Antibody Fv variants against a DUF2470 domain-containing protein

A histidine on a helix, able both to hydrogen bond and to pack with its flat ring, is our landmark on the target, a DUF2470 domain-containing protein from an unclassified Picosynechococcus. Around it lies a mostly helical site of charged and hydrophobic side chains.

Here is the target: MSEIITSAVSDRICNHMNKDHGDAVLLYAKHFGQCHRAEAAKMLSLDETGMALEVTDTTGTEAVRIPFPKTLANAKEAHTVLVEMMQAAQGNPT

And here is our starting Fv: VH: EVQLVQSGAEVKKPGESLKISCKGSGYSSTDYSFGWVRQMPGKGLEWMGIIDPDFSTIRYSPSFQGQVTISADKSITTAYLQWSSLKASDTAMYYCARLDINWDGRSLHWGQGTLVTVSS VL: DIVMTQTPLSSPVTLGQPASISCRSSQSLLDEVGINDLYWLQQRPGQPPRLLIYEGSNRDSGVPDRFSGSGAGTDFTLKISRVEAEDVGVYYCMQDLQWPYTFGGGTKVEIK

Modelled complex:
């Protein structure tokens, strides 16, 4: 059963993405955040409309907001959208 | 109910190739990883590697990097472990494991194991 | 790599008596959201591992409540309040805080 996106759900998703999918988080920053020189990124939070990233390059760290292509209903939909966004950023959606 | 079914036991000679499989069923989760765990005879458990089919990421434990290939076929929910040239020291029980990531905790499921025996 | 150290290596126990297994990690297993990324597994003779406890203290579905996990940070304990014959096997702690995920060396519980 999928949950609505509370702050606790956001924290767990961000922890998972940062722990296990840091490369995808960096890709979101580079592609959708226009942070072309980014060297690292960390997902700080998300809600039904988007995610907030902390993006680091050689000049420092900045906060970047990336909107989702649609308003999410729950955490299962967040997973789906995050996977789809990663695939889109790779330049060959599958 | 999650089920992980592994391919059957194998008896091989050094230098032969081998590909074993783990097929998952009985779940609707879309956020998961498959992994492979080795248990040498009389020894403990050790992670070999893990694959997330949705994010297309593979990670190997250092001692297994370059020694095996882990892959998955998302269309049939199957993960694979492959050797190009087996050694006698590869004799072990190989378990597949599925780590489900969810928003209120994690769950961990295990296959029945595949015994691989490599002897001259 | 996070080193997981279990004690004792072997725990012979009289039926109906308690058993206690310790797991120590080389660094804290507390993640950024305040969860201890620590599992306890049971491997009965000739069987695959089975999940008992996740997040340090939460029992998996179907696990009898005679099994309990406690501890935080670097020190964790699995307790079996009254050992039954079906509890014979090897018990492992495991961390998934960071890759590579690592197991403790195992603790054999047996009936004496």
């Amino acid at each position: 059963m999928s949950e609505i996106i509370t702050s606790a759900v956001s924290d767990r998703i961000c922890n998972h993405m940062n722990k296990d999918h840091g490369d995808a988080v960096l890709l979101y920053a580079k592609h959708f955040g226009q942070c072309h020189r980014a060297e690292a990124a960390k997902m700080l939070s998300l809600d039904e409309t988007g995610m907030a990233l902390e993006v680091t390059d050689t000049t420092g760290t900045e906060a970047v907001r990336i909107p989702f292509p649609k308003t999410l209903a729950n955490a299962k939909e967040a997973h789906t959208v995050l996977v789809e966004m990663m695939q889109a950023a790779q330049g060959n959606p599958t | 109910e999650v089920q992980l079914v592994q391919s059957g036991a194998e008896v091989k000679k050094p230098g032969e190739s081998l590909k074993i499989s783990c097929k998952g069923s009985g779940y609707s989760s879309t956020d998961y990883s498959f992994g492979w765990v080795r248990q040498m005879p009389g020894k403990g458990l050790e992670w070999m590697g893990i694959i997330d089919p949705d994010f297309s990421t593979i990670r190997y434990s250092p001692s297994f990097q370059g020694q095996v290939t882990i892959s998955a076929d998302k269309s049939i929910t199957t993960a694979y472990l492959q050797w190009s040239s087996l050694k006698a020291s590869d004799t072990a029980m190989y378990y597949c494991a599925r780590l489900d990531i969810n928003w209120d905790g994690r769950s961990l499921h295990w296959g029945q194991g595949t015994l691989v025996t490599v002897s001259s | 790599d996070i080193v997981m150290t279990q004690t004792p290596l072997s725990s012979p126990v009289t039926l109906g008596q308690p058993a206690s297994i310790s797991c120590r990690s080389s660094q804290s297993l507390l993640d950024e959201v305040g969860i201890n990324d620590l599992y306890w597994l049971q491997q009965r003779p000739g069987q695959p591992p089975r999940l008992l406890i996740y997040e340090g203290s939460n029992r998996d579905s179907g696990v009898p409540d005679r099994f309990s996990g406690s501890g935080a940070g670097t020190d964790f304990t699995l307790k079996i309040s009254r050992v039954e014959a079906e509890d014979v096997g090897v018990y492992y702690c495991m961390q998934d805080l960071q890759w590579p995920y690592t197991f403790g060396g195992g603790t054999k519980v047996e009936i004496k």

Numbering runs sequentially along each chain, without an antibody scheme, and our landmark is target His16. Residues marked heavy or light belong to the antibody; all others belong to the target. Every structure and every effect on binding here is computed, not measured. We compare each variant with the parent, the best design so far.

1. We begin in CDR-H1 with heavy p.Asp31Ile, which is predicted to reduce binding. The aspartate lies against His16 and His79 and hydrogen bonds to His16. Isoleucine keeps the packing but cannot make that bond, probably giving up a polar partner for little in return.

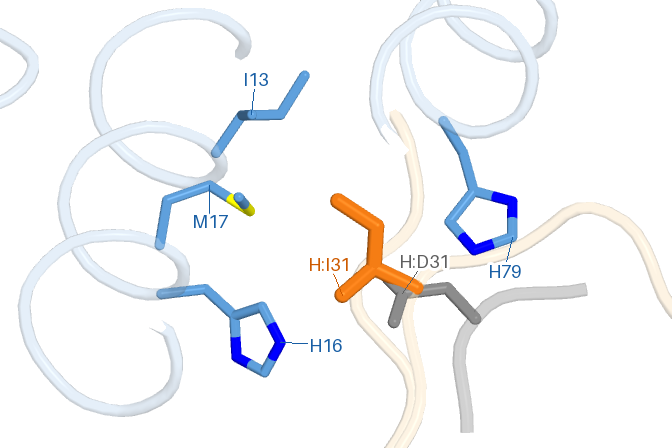
Heavy p.Asp31Ile is shown with the old side chain gray, the new one orange, and target Ile13, His16, Met17 and His79 blue. These views use one predicted model apiece and draw its polar contacts as dashes; some don't hold up in repeat predictions, and the text doesn't count them.

2. The heavy p.Phe55Asn variant, in CDR-H2, performs far worse than the parent in the prediction. The phenylalanine nestles among Met17, His21, Ala24, Val83 and Met86. With asparagine, the complex cannot be placed reliably, which suggests that this largely hydrophobic patch needs a substantial nonpolar partner.

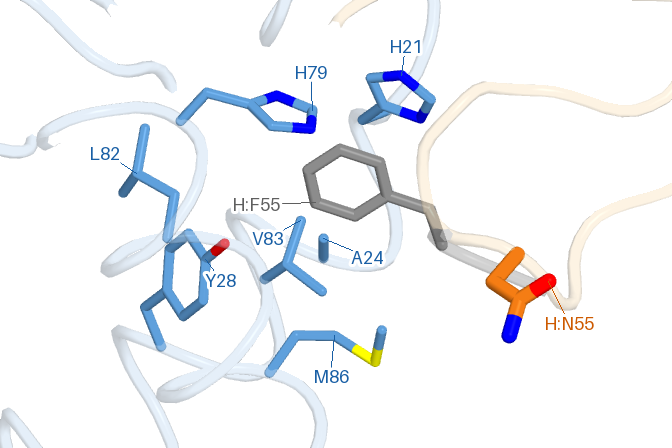
Heavy p.Phe55Asn is overlaid on the parent's pose near target His21, Ala24, Val83 and Met86.

3. The light p.Ile35Phe form, in CDR-L1, is expected to bind on a par with the parent. Isoleucine only grazes Arg12, whereas the ring rests on Asp11 and Arg12. Polar contacts from CDR-H3 to Arg12 and Asp20 disappear, perhaps offsetting the gain.

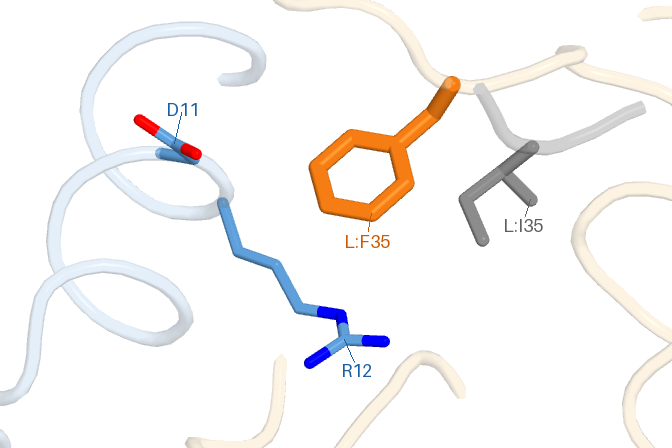
Light p.Ile35Phe appears beside target Asp11 and Arg12.

4. With light p.Asp96Glu, in CDR-L3, the modelled interaction is undisturbed. The backbone hydrogen bond to Lys19 survives, but the longer side chain loses its salt bridge to that lysine and approaches the similarly charged Asp20. That bridge seems dispensable here.

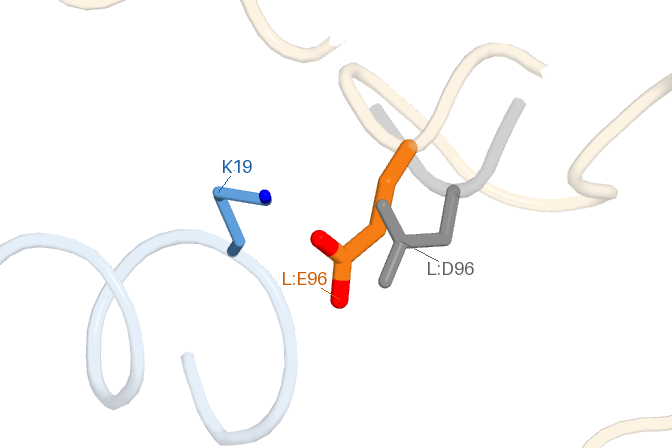
Light p.Asp96Glu appears with target Lys19.

5. What light p.Glu55Tyr does to predicted binding is essentially nothing. This CDR-L2 glutamate forms a salt bridge with Arg12, while tyrosine finds no lasting partner. Surface charge pairs compete with water, which may be why the loss costs so little.

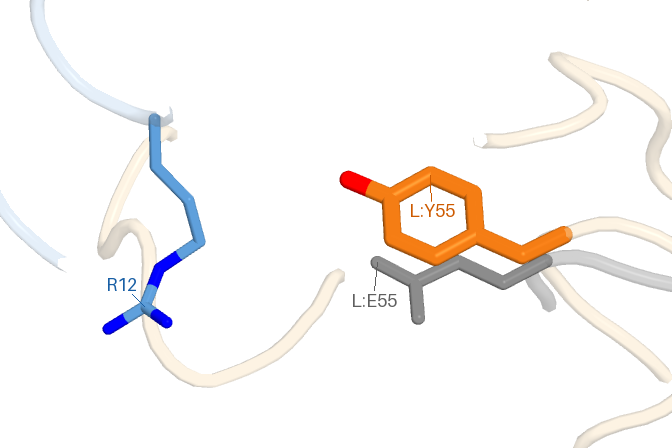
Light p.Glu55Tyr is drawn with target Arg12.

6. Back in CDR-L1, the light p.Val33Gln variant is computed to perform about as well as the parent. Both side chains lie against Asp11 and Asn15, so this polar spot appears to accept either, although CDR-H3 trades some contacts along the way.

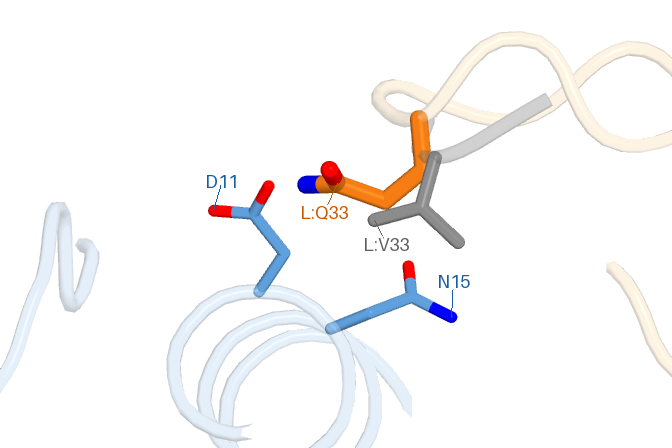
Light p.Val33Gln sits beside target Asp11 and Asn15.

7. The form combining heavy p.Ser28Asp and light p.Val33Tyr performs level with the parent in the prediction. In CDR-H1, aspartate makes a salt bridge to Lys76 where serine has no stable contact, and tyrosine takes over valine's packing on Asp11 and Asn15. An added charge pair evidently guarantees no gain.

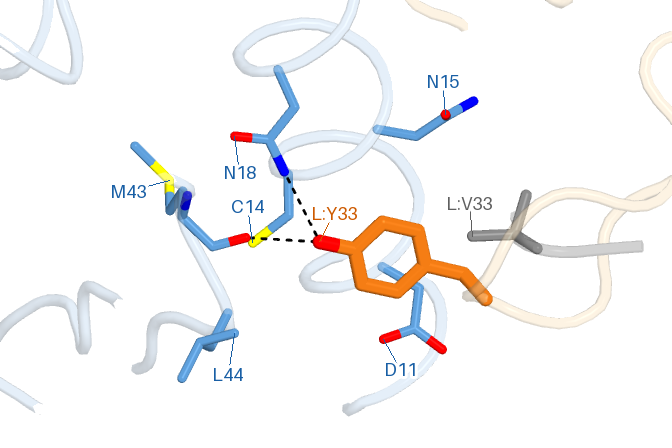
Light p.Val33Tyr is shown with target residues including Asp11, Asn15 and Asn18.

8. With heavy p.Asp52Ser and light p.Val33Tyr, the predicted interaction is undermined. The CDR-H2 aspartate packs and hydrogen bonds with His21, and the shorter serine loses hold of it. The antibody docks differently, with the tyrosine now against Asn18 and Lys19. Since the previous pair tolerates that tyrosine, suspicion falls on the serine, though we never see it alone.

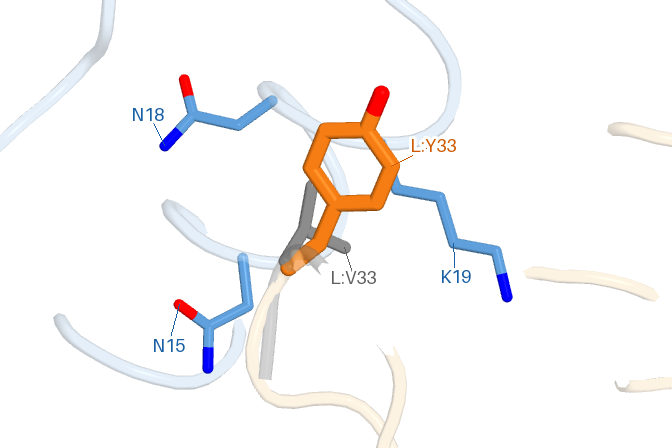
Light p.Val33Tyr appears near target Asn15, Asn18 and Lys19, with the parent overlaid on the new pose.

9. Light p.Leu97Val, in CDR-L3, does essentially nothing to computed binding. Leucine and valine both merely brush Lys19, so there is probably little to lose by trimming this side chain, even though some heavy-chain contacts rearrange.

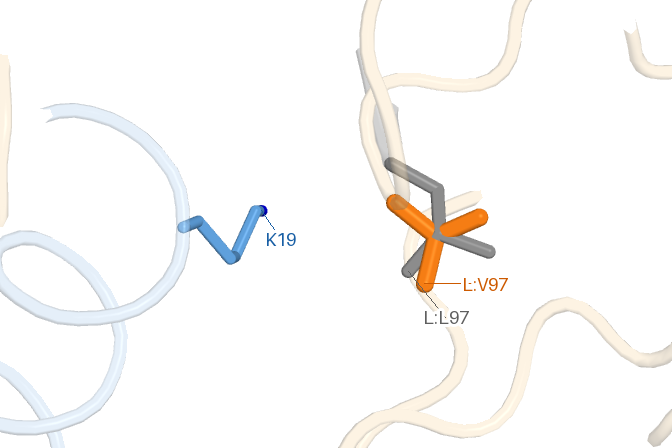
Light p.Leu97Val is drawn with target Lys19.

10. The heavy p.Phe55Ser variant is predicted to perform far worse than the parent. The ring that reaches Met17, Val83 and Met86 is gone, and again no dependable binding arrangement emerges. Two small polar replacements now agree, pointing to this phenylalanine as a hydrophobic anchor.

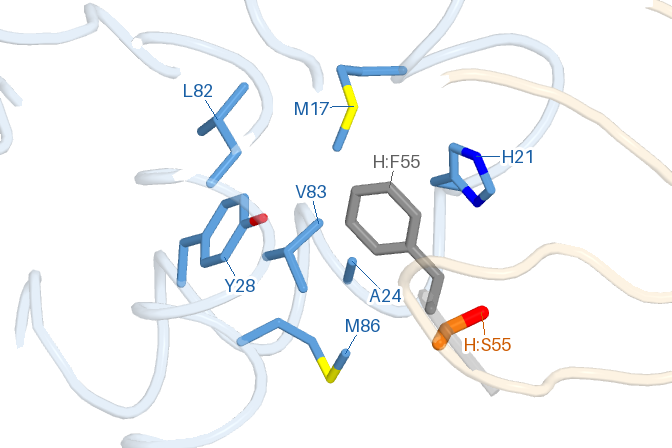
Heavy p.Phe55Ser is overlaid on the parent's pose near target Met17, His21, Val83 and Met86.

11. The light p.Asp31Asn form, in CDR-L1, is expected to match the parent. Aspartate hydrogen bonds to Asn15, while the similarly sized amide simply rests against it. Neither the charge nor that bond appears essential.

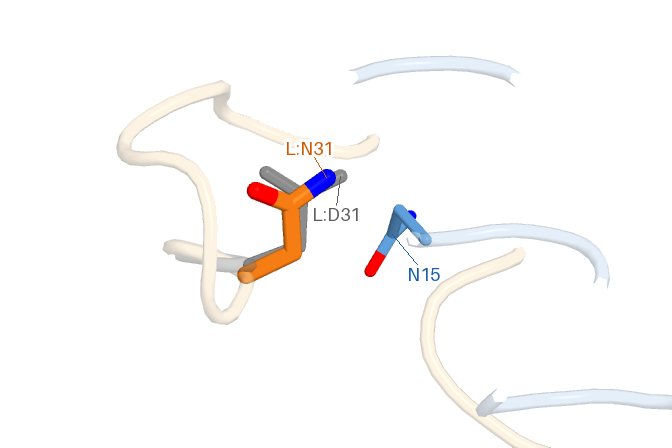
Light p.Asp31Asn sits beside target Asn15.

12. With heavy p.Asp31Phe and light p.Asp37Asn, the modelled interaction is reinforced, and this variant becomes the parent. Phenylalanine gives up the hydrogen bond to His16 but keeps the packing on His16 and His79 and extends it to Ile13, Met17 and Leu82. In CDR-L1, asparagine drops the salt bridge to Lys19 and scarcely meets it. The ring plausibly helps by reaching hydrophobic surface that isoleucine misses in variant 1, but we cannot divide the credit between the two mutations.

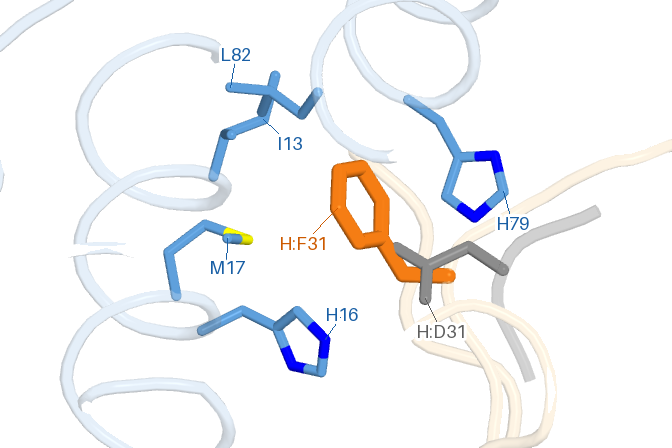
Heavy p.Asp31Phe is shown among target Ile13, His16, Met17, His79 and Leu82.

13. What heavy p.Arg59Phe does to predicted binding is improve it, so we carry it forward. This CDR-H2 arginine forms a salt bridge with Asp20 and a hydrogen bond to the Lys19 backbone. Phenylalanine retains only the packing against Asp20, while nearby heavy Thr57 gains a hydrogen bond to His21. Perhaps the loop settles better, though the contacts do not fully explain the gain.

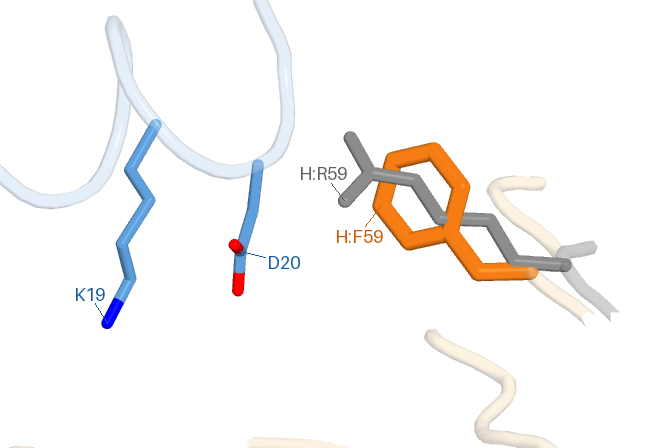
Heavy p.Arg59Phe appears beside target Lys19 and Asp20.

14. The variant with heavy p.Thr57Ser and heavy p.Gly105Met is computed to perform far worse than the parent. Serine loses threonine's hydrogen bond and packing at His21. In CDR-H3, glycine skims Arg12 and methionine only skims Met1. Heavy Phe31 also slips off Ile13 and His16. The lost hold on His21, the loss of glycine's flexibility, or both could be responsible.

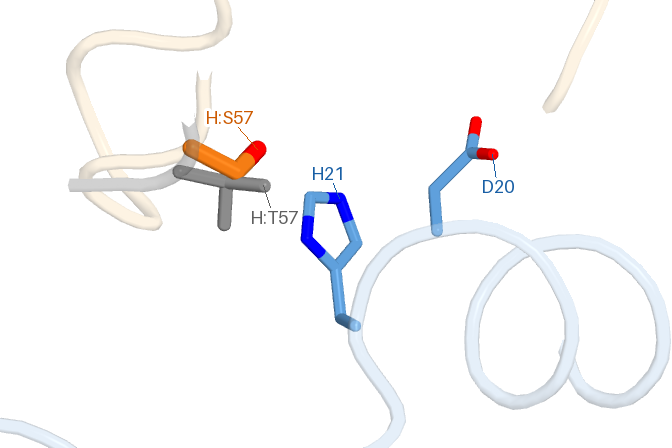
Heavy p.Thr57Ser is drawn with target Asp20 and His21.

15. The heavy p.Asp104Glu form, in CDR-H3, performs on a par with the parent in the prediction. Aspartate hardly reaches Arg12; glutamate comes near the negative Glu3, and heavy Trp103 loses its backbone hydrogen bond to Arg12. Both changes look unfavorable, so the contacts leave this tolerance unexplained.

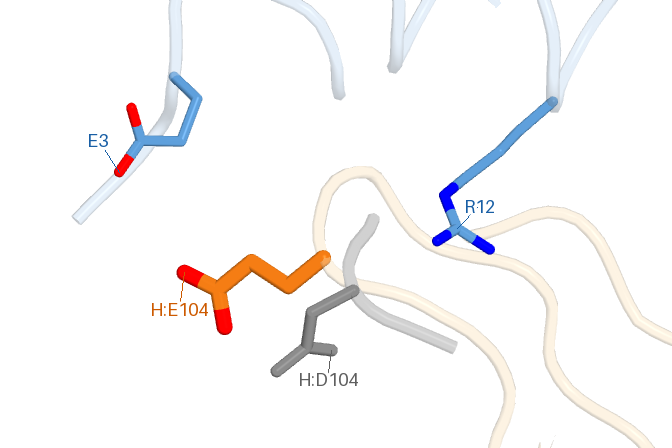
Heavy p.Asp104Glu appears with target Glu3 and Arg12.

16. With heavy p.Trp103Tyr and heavy p.Gly105Glu, the computed interaction is about as strong as before. Tryptophan covers Glu3, Val9, Ile13 and Ala75; tyrosine keeps Val9 and Ala75 and loses the backbone bond to Arg12. Glutamate, replacing a glycine that skims Arg12, makes no persistent contact. A smaller aromatic seems sufficient, at least in this pairing.

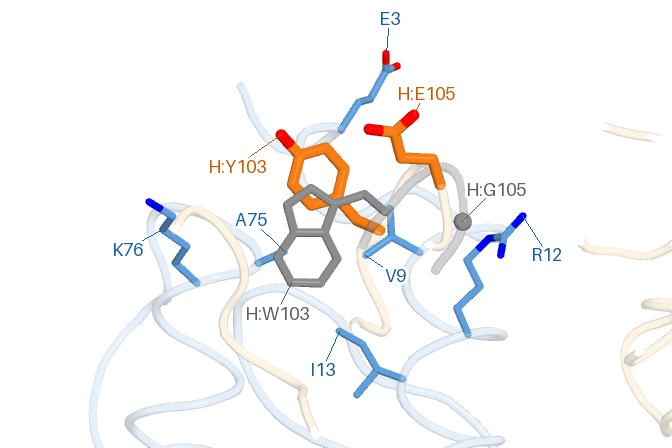
Heavy p.Trp103Tyr and p.Gly105Glu are shown with target Glu3, Val9, Arg12, Ile13, Ala75 and Lys76.

17. Heavy p.Ile101Asp, in CDR-H3, improves predicted binding, and we keep it. Isoleucine only leans on His16, whereas aspartate both packs and hydrogen bonds there. Heavy Asn102 gains a backbone hydrogen bond to Arg12, and light Asp96 regains its salt bridge to Lys19. A likely reading is that His16 recovers the kind of polar partner it loses when heavy Asp31 is replaced.

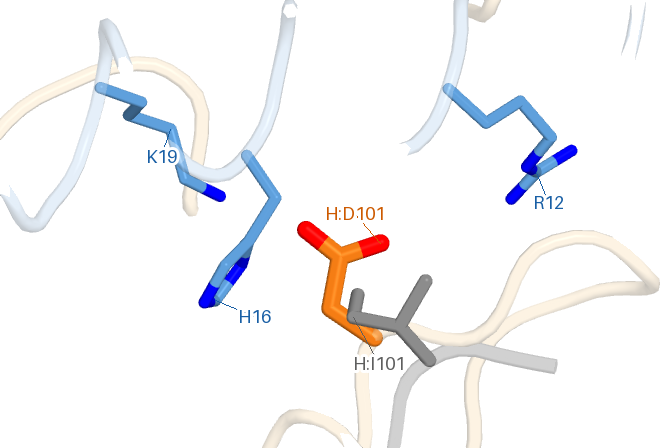
Heavy p.Ile101Asp is shown with target Arg12, His16 and Lys19.

The best design overall carries heavy p.Asp31Phe, p.Arg59Phe and p.Ile101Asp together with light p.Asp37Asn. Its interface is modelled with confidence, and its predicted binding ranks far above that of the start.

Here is its sequence: VH: EVQLVQSGAEVKKPGESLKISCKGSGYSSTFYSFGWVRQMPGKGLEWMGIIDPDFSTIFYSPSFQGQVTISADKSITTAYLQWSSLKASDTAMYYCARLDDNWDGRSLHWGQGTLVTVSS VL: DIVMTQTPLSSPVTLGQPASISCRSSQSLLDEVGINNLYWLQQRPGQPPRLLIYEGSNRDSGVPDRFSGSGAGTDFTLKISRVEAEDVGVYYCMQDLQWPYTFGGGTKVEIK

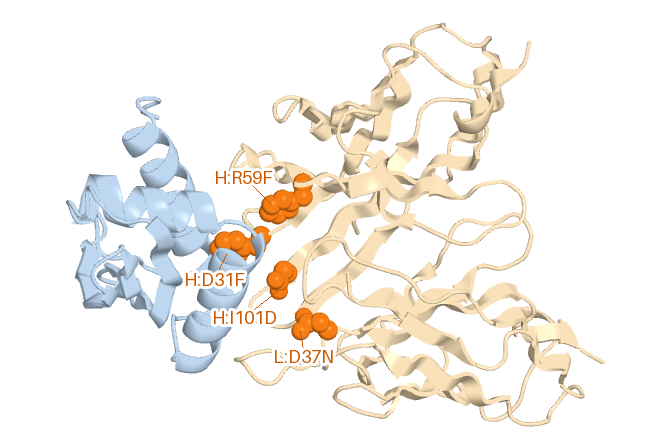
The final complex shows the target in pale blue, the antibody in pale orange, and side chains that differ from the start as orange spheres.

So what does this target want? Most clearly, the predictions favor a large hydrophobic ring at heavy 55, against Met17, Val83 and Met86. They favor packing and hydrogen bonding together around His16, with aspartate at heavy 101 and phenylalanine at heavy 31, the latter seen only alongside light Asn37. They prefer phenylalanine to arginine at heavy 59, even beside Asp20. Heavy Asp52 and Thr57, which hydrogen bond to His21, look worth keeping, although that evidence comes from paired mutations.

The same predictions argue against small polar residues at heavy 55, isoleucine at heavy 31, and serine at heavy 57 combined with methionine at heavy 105. The light chain tolerates each single mutation tried, and individual salt bridges are a poor guide to the outcome. What the predictions favor is aromatic packing on the helices, with well-placed polar partners for the target's histidines.